Researcher: The target is the protein kinase domain of human WNK4: LKFDIEIGRGSFKTVYRGLDTDTTVEVAWCELQTRKLSRAERQRFSEEVEMLKGLQHPNIVRFYDSWKSVLRGQVCIVLVTELMTSGTLKTYLRRFREMKPRVLQRWSRQILRGLHFLHSRVPPILHRDLKCDNVFITGPTGSVKIGDLGLATLKRASFAKSVIGTPEFMAPEMYEEKYDEAVDVYAFGMCMLEMATSEYPYSECQNAAQIYRKVTSGRKPNSFHKVKIPEVKEIIEGCIRTDKNERFTIQDLLAHAFF

The starting minibinder is: GPMTREEIEARMAGYEALLAEALRLQRHYRRAQRAVRARIGPELDNPAMAGTPDGKELSAIEDRLEELEIQEFIYENEIRALERLLQ

Here is the predicted structure of the unmutated complex.
């Protein structure tokens, strides 16, 4: 593998565009900083990443390999994944400002298929940070793939304790760390809301504390009332219920007449 | 190793040609869409139009425009990704 060009950087990761010289396939080479994780957290993170090896599904960003490395005197984890260069749902919504109902239907179905695949693993694999920024568009067919798998533990450890991931997409039970597959259903509902309205959920809120209060009290984002298609509004409502036991399951969603 | 400048430019030219064709087809189908919508006129809001020949023609045109919009997005992003390699 050869790593030539930095293409992204965040608080805990650096991403390079590289070439796998054996297959001639271009890859994303991700260097993940793990210095803020405890020893136990690093071990758990390594185990989570190891479960991602060998996952293959049309709607999941392909995970090729991972290993521990020492770079610039620091222990880090390297991930090698499929390179995604055609944009995300987030960048699509910024470019076009309105998503047509058939595109919404098709891409939502593909996200659900990806989640179903992950949740069907033994043990189930939870994304825990699904959002439009992590759903990649790929050609030539214009399908979507869920990316950034296995990074939730590292993202949570990288933030100040007053910041908890992506509050607008977090199910209320995630704050108590008693969660299951239903947290990804909640985030999926928020993705559909953003796709249907082109508004970021809870954009009326000014900070995470206001979002937390709305989410835990069962108050919906203001944009929910702007959803025009009744079937889409029904699906979103069923996904974002405060009580996780009342939420639609992935199977309920895949069987819904809208899909 | 990394792609040469010539290889990058060749791939960009390929995507630029695909983008130009997608935009040309969009103009064609938008013209067709306007013509069919004008032919249907006040009945555009009537749900019964969906089963008629004109309604099916309009639906097919709109499906094609949707595909072309997604292709435009993909090609634009592929070109931008390649442009970053030249910087």
């Amino acid at each position: 593998l050869k790593f030539d060009i930095e293409i992204g950087r965040g608080s805990f990761k650096t991403v390079y565009r590289g070439l796998d010289t054996d297959t001639t396939v271009e890859v994303a080479w991700c260097e993940l900083q793990t210095r803020k994780l405890s020893r136990a957290e690093r071990q758990r993170f390594s185990e989570e990443v190891e479960m991602l090896k060998g996952l293959q599904h049309p709607n999941i960003v392909r995970f090729y390999d991972s290993w521990k490395s020492v770079l610039r005197g620091q222990v880090c984890i390297v991930l090698v994944t499929e390179l995604m260069t055609s944009g995300t749902l987030k960048t699509y919504l910024r470019r076009f400002r309105e998503m047509k109902p058939r595109v919404l239907q098709r891409w939502s179905r593909q996200i659900l298929r990806g989640l179903h695949f992950l949740h069907s693993r033994v043990p189930p694999i939870l994304h825990r940070d699904l959002k439009c920024d992590n759903v990649f568009i790929t050609g030539p067919t214009g399908s979507v793939k869920i990316g950034d798998l296995g990074l939730a533990t590292l993202k949570r450890a990288s933030f100040a304790k007053s910041v908890i991931g992506t509050p607008e997409f977090m199910a209320p039970e995630m704050y108590e760390e008693k969660y299951d597959e239903a947290v990804d259903v909640y985030a999926f509902g928020m993705c559909m809301l953003e796709m249907a309205t082109s508004e970021y959920p809870y954009s009326e809120c000014q900070n995470a504390a206001q979002i937390y209060r709305k989410v835990t009290s069962g108050r919906k984002p203001n944009s929910f009332h702007k959803v025009k298609i009744p079937e889409v509004k029904e699906i979103i409502e069923g996904c974002i219920r405060t009580d996780k036991n009342e939420r639609f399951t992935i199977q309920d969603l895949l069987a819904h007449a809208f899909f | 190793g990394p792609m040469t400048r010539e290889e990058i430019e060749a791939r960009m030219a390929g995507y630029e040609a695909l983008l130009a064709e997608a935009l040309r087809l969009q103009r064609h189908y938008r013209r067709a869409q306007r013509a069919v919508r004008a032919r249907i006129g006040p009945e555009l809001d009537n749900p019964a139009m969906a089963g008629t020949p004109d309604g099916k023609e309009l639906s097919a045109i709109e499906d094609r425009l949707e595909e072309l919009e997604i292709q435009e997005f993909i090609y634009e992003n592929e070109i931008r990704a390649l442009e970053r390699l030249l910087q």

Modeller: All structures and binding changes here are computed predictions, unconfirmed by measurement.

Researcher: Binder R11 forms a salt bridge with target E26, close to target R17, and binder E78 hydrogen-bonds to target T85 and S86. Is binding preserved with R11->D and E78->K?

Modeller: No, it's predicted to be reduced, so the starting design remains the running best. D11 makes no lasting contact, and K78 keeps only the bond to T85. Reversing both charges probably sacrifices useful polar pairings.

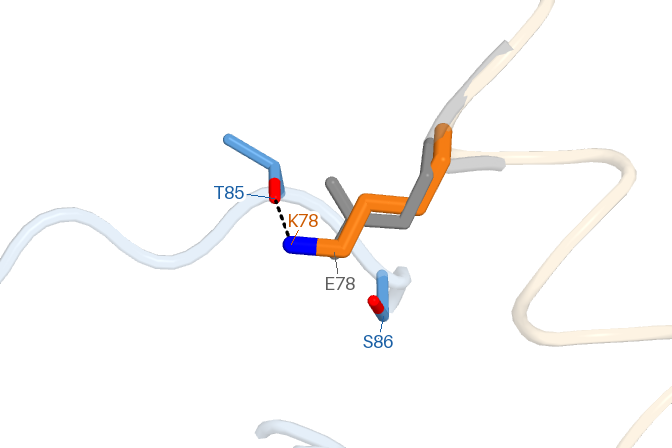
E78->K beside target T85 and S86, with the old side chain gray, the new one orange and target residues blue. The close-ups each come from a single predicted structure, whose polar contacts are dashed; the text counts only contacts that most of the models share.

Researcher: On binder helix 3, E66 touches target R102 and V103, I74 target S86 and I137, A81 target T85, and L85 target I5 and R17. Would E66->F, I74->T, A81->V and L85->F raise or lower binding?

Modeller: Lower it, the predictions say. F66 reaches target V103, R106 and W107, but T74 loses I137 while hydrogen-bonding to S86, V81 only grazes the target, and F85 keeps just I5. Binder E78 also loses its bond to S86. These losses may outweigh the new packing.

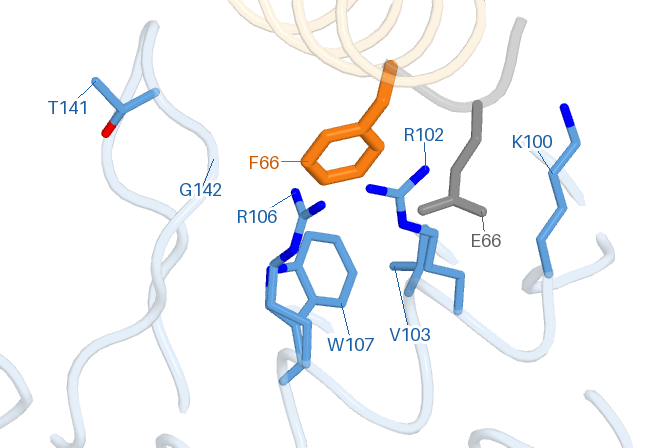
E66->F among target R102, V103, R106 and W107.

Researcher: Binder S59 has no stable contact, while E66 lies against target R102 and V103. Is the binder worse after S59->D and E66->D?

Modeller: No, it's predicted to bind better, and becomes the running best. Both aspartates form salt bridges with R102, and D66 also touches target K100 and V103. Well-placed negative charge likely suits this basic patch, though neither mutation can be credited alone.

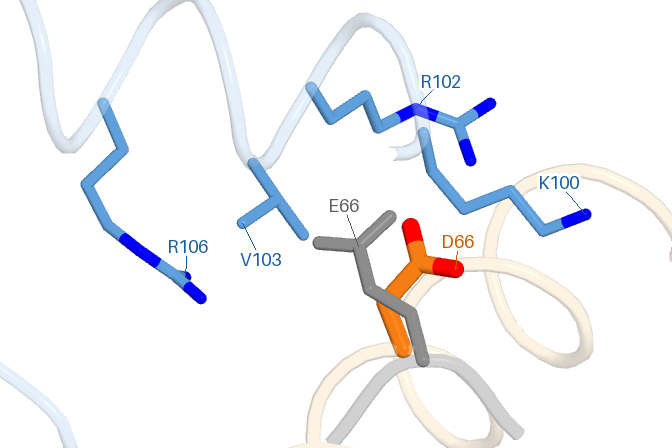
E66->D beside target K100, R102 and V103.

Researcher: Binder P42, in a loop, and R64 and E67, on helix 3, lack steady contacts. Binder E69 hydrogen-bonds to target Y92 and touches F96. What do P42->D, R64->I, E67->Q and E69->Q do to complex formation?

Modeller: It's predicted to be favoured, and all four carry forward. Q67 hydrogen-bonds to target R106 and the backbone of T141, Q69 keeps Y92 and F96, and binder E72 now touches F96 too. D42 and I64 stay unengaged. The bonds from Q67 are a plausible, unproven cause.

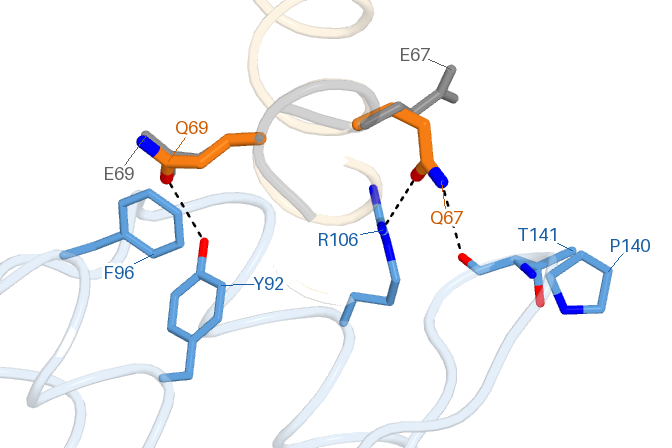
E67->Q and E69->Q with target Y92, F96, R106 and T141.

Researcher: Binder loop residue P2 touches target K2, Q67 has those hydrogen bonds, and E72 pairs with target R95 while resting on F96. Is binding preserved with P2->M, Q67->R and E72->D?

Modeller: No, predicted binding drops, and the running best stands. M2 touches target D4, R67 sits near the likewise positive target R106, and D72 loses its contacts. Repulsion and an acid too short to reach R95 could both contribute.

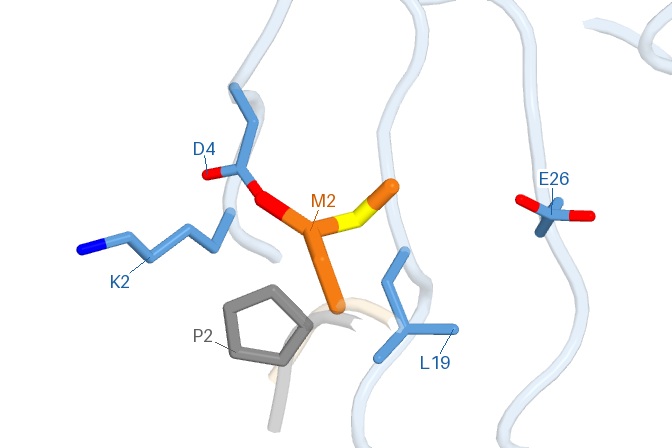
P2->M near target K2 and D4.

Researcher: Binder D66 pairs with target R102, F73 nestles among target G87, T91, Y92, R95, F96 and I137, and L85 touches target I5 and R17. Would D66->Q, F73->W and L85->N raise or lower binding?

Modeller: It's expected to fall sharply, so the mutant is dropped. Each new residue makes a hydrogen bond: Q66 and W73 to the backbones of target V103 and S86 respectively, and N85 to R17. But the salt bridges from binder positions 66 and 11 disappear, and binder I74 leaves S86. Tryptophan's bulk may disturb the fit, compounding the lost charge pairs.

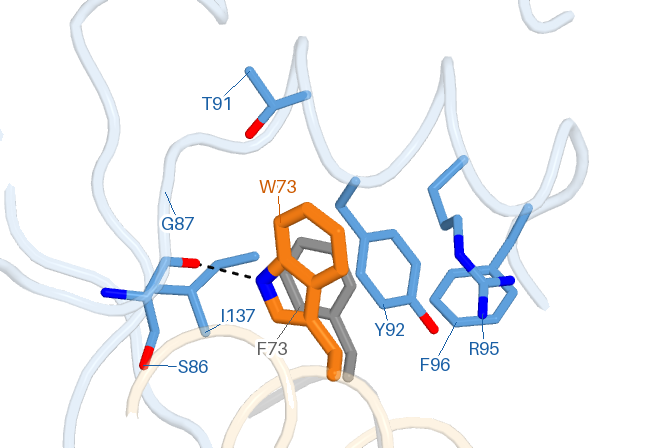
F73->W amid target S86, T91, Y92, R95, F96 and I137.

Researcher: Binder D59 pairs with target R102, and A81 touches target T85. Is the binder worse after D59->E and A81->H?

Modeller: No, predicted binding is about the same, and the running best is unchanged. E59 keeps the salt bridge. H81 keeps T85 and hydrogen-bonds to target E26, but binder R11 loses its pairing with E26, so gain and loss may cancel.

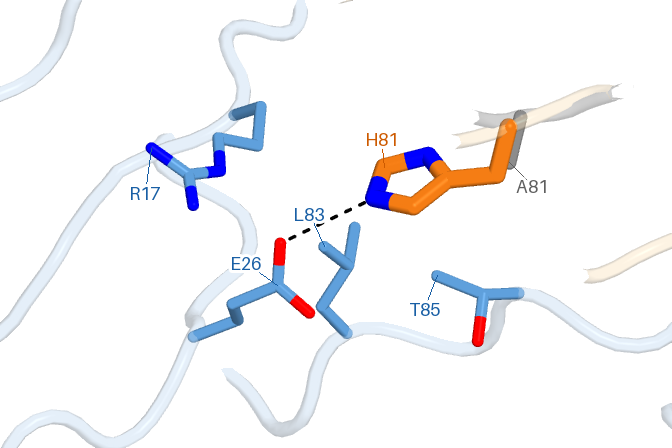
A81->H beside target R17, E26 and T85.

Researcher: Binder I70 rests against target V103 and W107, and E72 engages target R95 and F96. How do I70->L and E72->A affect complex formation?

Modeller: It's predicted to be strongly disfavoured, so neither is kept. L70 keeps W107 but trades V103 for target Y92 and G142, A72 has no stable contact, and binder Q67 loses its bond to target R106. Leucine's different branching may unsettle the packing, while alanine cannot replace the salt bridge.

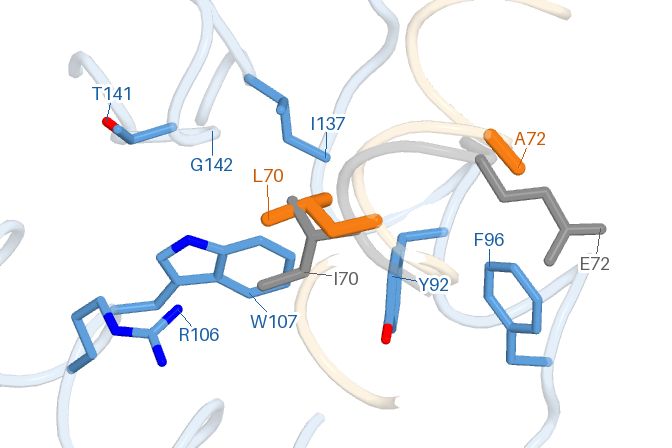
I70->L and E72->A with target Y92, F96, W107 and G142.

Researcher: Binder G51, on helix 2, has no lasting contact, D63 grazes target R102 and R106, and Q69 contacts target Y92 and F96. Is binding preserved with G51->D, D63->Q and Q69->R?

Modeller: Preserved and improved, by prediction, making this the running best. D51 remains unengaged, and Q63 settles against R102. R69 keeps F96 and exchanges the hydrogen bond to Y92 for a salt bridge with target E98. Reaching that acid plausibly helps, though the effect isn't isolated.

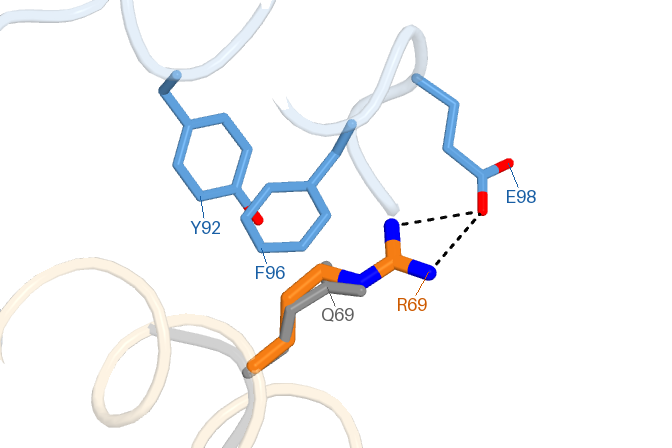
Q69->R beside target Y92, F96 and E98.

Researcher: Binder R69 pairs with target E98, F73 sits by target Y92 and F96, and L85 touches target I5 and R17. Would R69->K, F73->H and L85->V raise or lower binding?

Modeller: Lower it greatly, according to the predictions, so the running best stays. No reliable bound arrangement emerges, leaving no contacts to explain the result. One guess is that smaller, more polar histidine poorly replaces phenylalanine's packing.

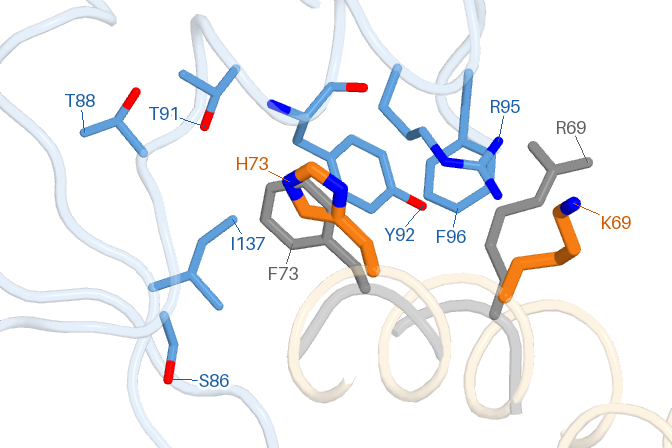
F73->H and R69->K, overlaid on the earlier design's pose, near target Y92, R95 and F96.

Researcher: Binder D66 pairs with target R102 and touches K100 and V103, while binder R69 engages target E98 and F96. Is the binder worse after D66->Q and R69->Q?

Modeller: Yes, it's predicted to bind worse, and is set aside. Q66 touches only K100, while Q69 keeps F96 and regains the bond to target Y92. Both salt bridges vanish, suggesting that neutral amides don't make up for matched charges here.

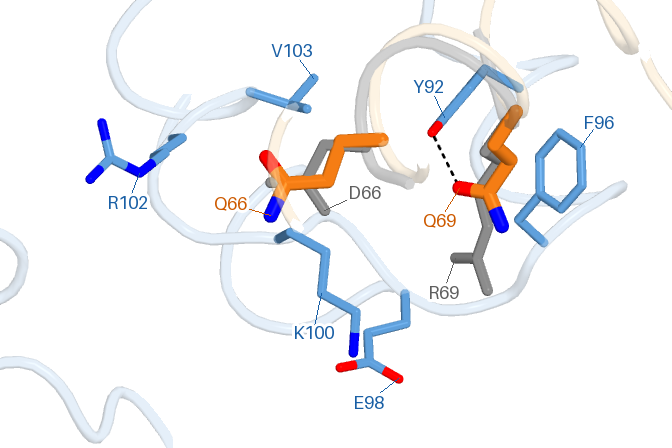
D66->Q and R69->Q with target Y92, E98, K100 and R102.

Researcher: Binder E62 brushes target R102, Q71 brushes target P140, and binder E72 and E76 both pair with target R95. What do E62->K, Q71->R, E72->Q and E76->S do to complex formation?

Modeller: It's predicted to be heavily disfavoured, so none carries forward. The pose is too uncertain to read contacts from. Removing both partners of R95 while adding positive charge near a basic surface is a possible cause.

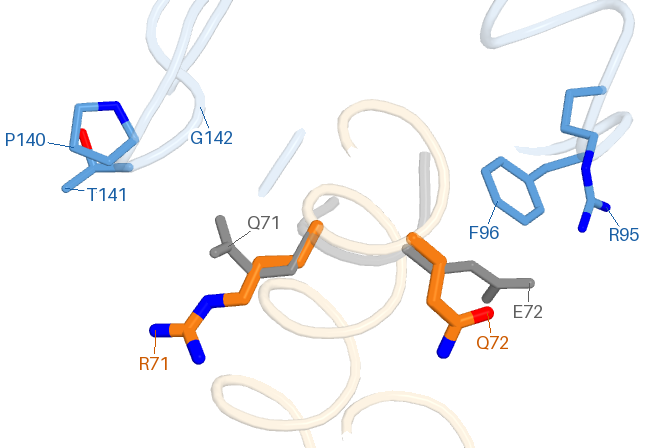
Q71->R and E72->Q, placed on the earlier design's pose, near target R95, F96 and P140.

Researcher: Binder E76 pairs with target R95, and E78 hydrogen-bonds to target T85 and S86. Is binding preserved with E76->V and E78->R?

Modeller: No, predicted binding is much reduced, and the running best holds. The mutant can't be placed with confidence. Valine cannot form a salt bridge, and arginine may suit those target residues poorly, but that is inference.

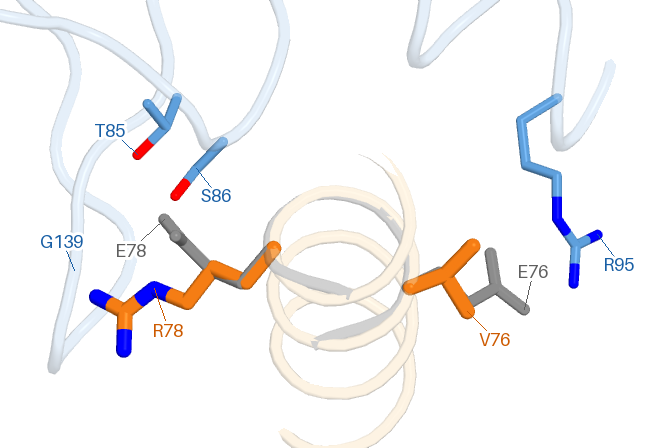
E76->V and E78->R, superimposed on the earlier design's pose, near target T85, S86 and R95.

Researcher: Binder Q63 and D66 contact target R102, R69 pairs with target E98, and E76 with target R95. Would Q63->E, D66->A, R69->K and E76->M raise or lower binding?

Modeller: A large drop is predicted, so the mutant is discarded. Again there is no trustworthy pose. Replacing two salt-bridging acids with nonpolar residues may be responsible, though the four mutations can't be separated.

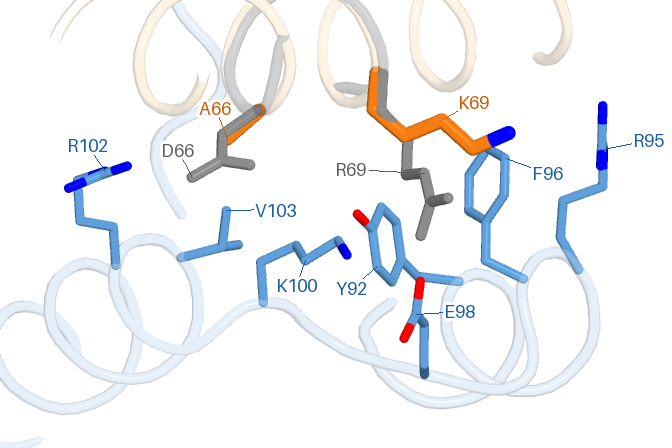
D66->A and R69->K, overlaid on the earlier design's pose, near target F96, E98, K100 and R102.

Researcher: Which design is best overall?

Modeller: The one carrying P42->D, G51->D, S59->D, D63->Q, R64->I, E66->D, E67->Q and E69->R, the last by way of glutamine. It has a confidently modelled interface and is predicted to bind far better than the start: GPMTREEIEARMAGYEALLAEALRLQRHYRRAQRAVRARIGDELDNPAMADTPDGKELDAIEQILDQLRIQEFIYENEIRALERLLQ

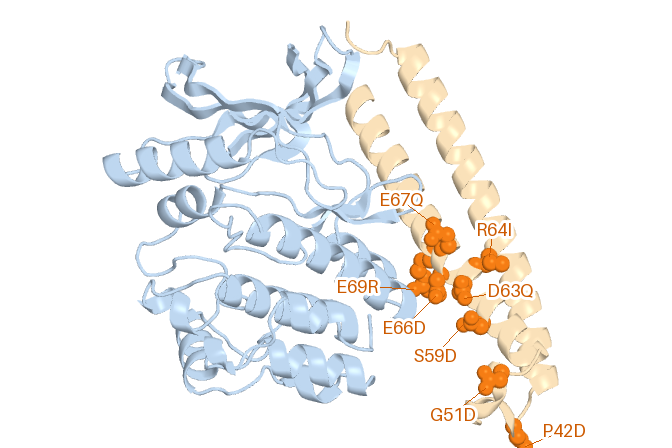
The final complex, with the target pale blue, the binder pale orange and side chains that differ from the start as orange spheres.

Researcher: What does this target want from a binder?

Modeller: The predictions favour a snug hydrophobic centre on binder helix 3, ringed by matched charges, though grouped mutations make each position's share uncertain. In the centre, I70 meets target V103 and W107, F73 target Y92 and F96, and I74 target I137.

Around it, they favour acids at binder positions 59 and 66 for target R102, with either acid apparently tolerated at 59, and glutamates at 72 and 76 for target R95. Glutamines at 63 and 67 suit target R102 and R106, arginine at 69 reaches target E98, and glutamate at 78 bonds to target T85 and S86. At the edge, binder R11 pairs with target E26, and binder L85 covers target I5 and R17.

They disfavour mutants that reshape the hydrophobic centre, remove the salt-bridging acids, shorten binder E72, or put positive charge at binder positions 67 or 78.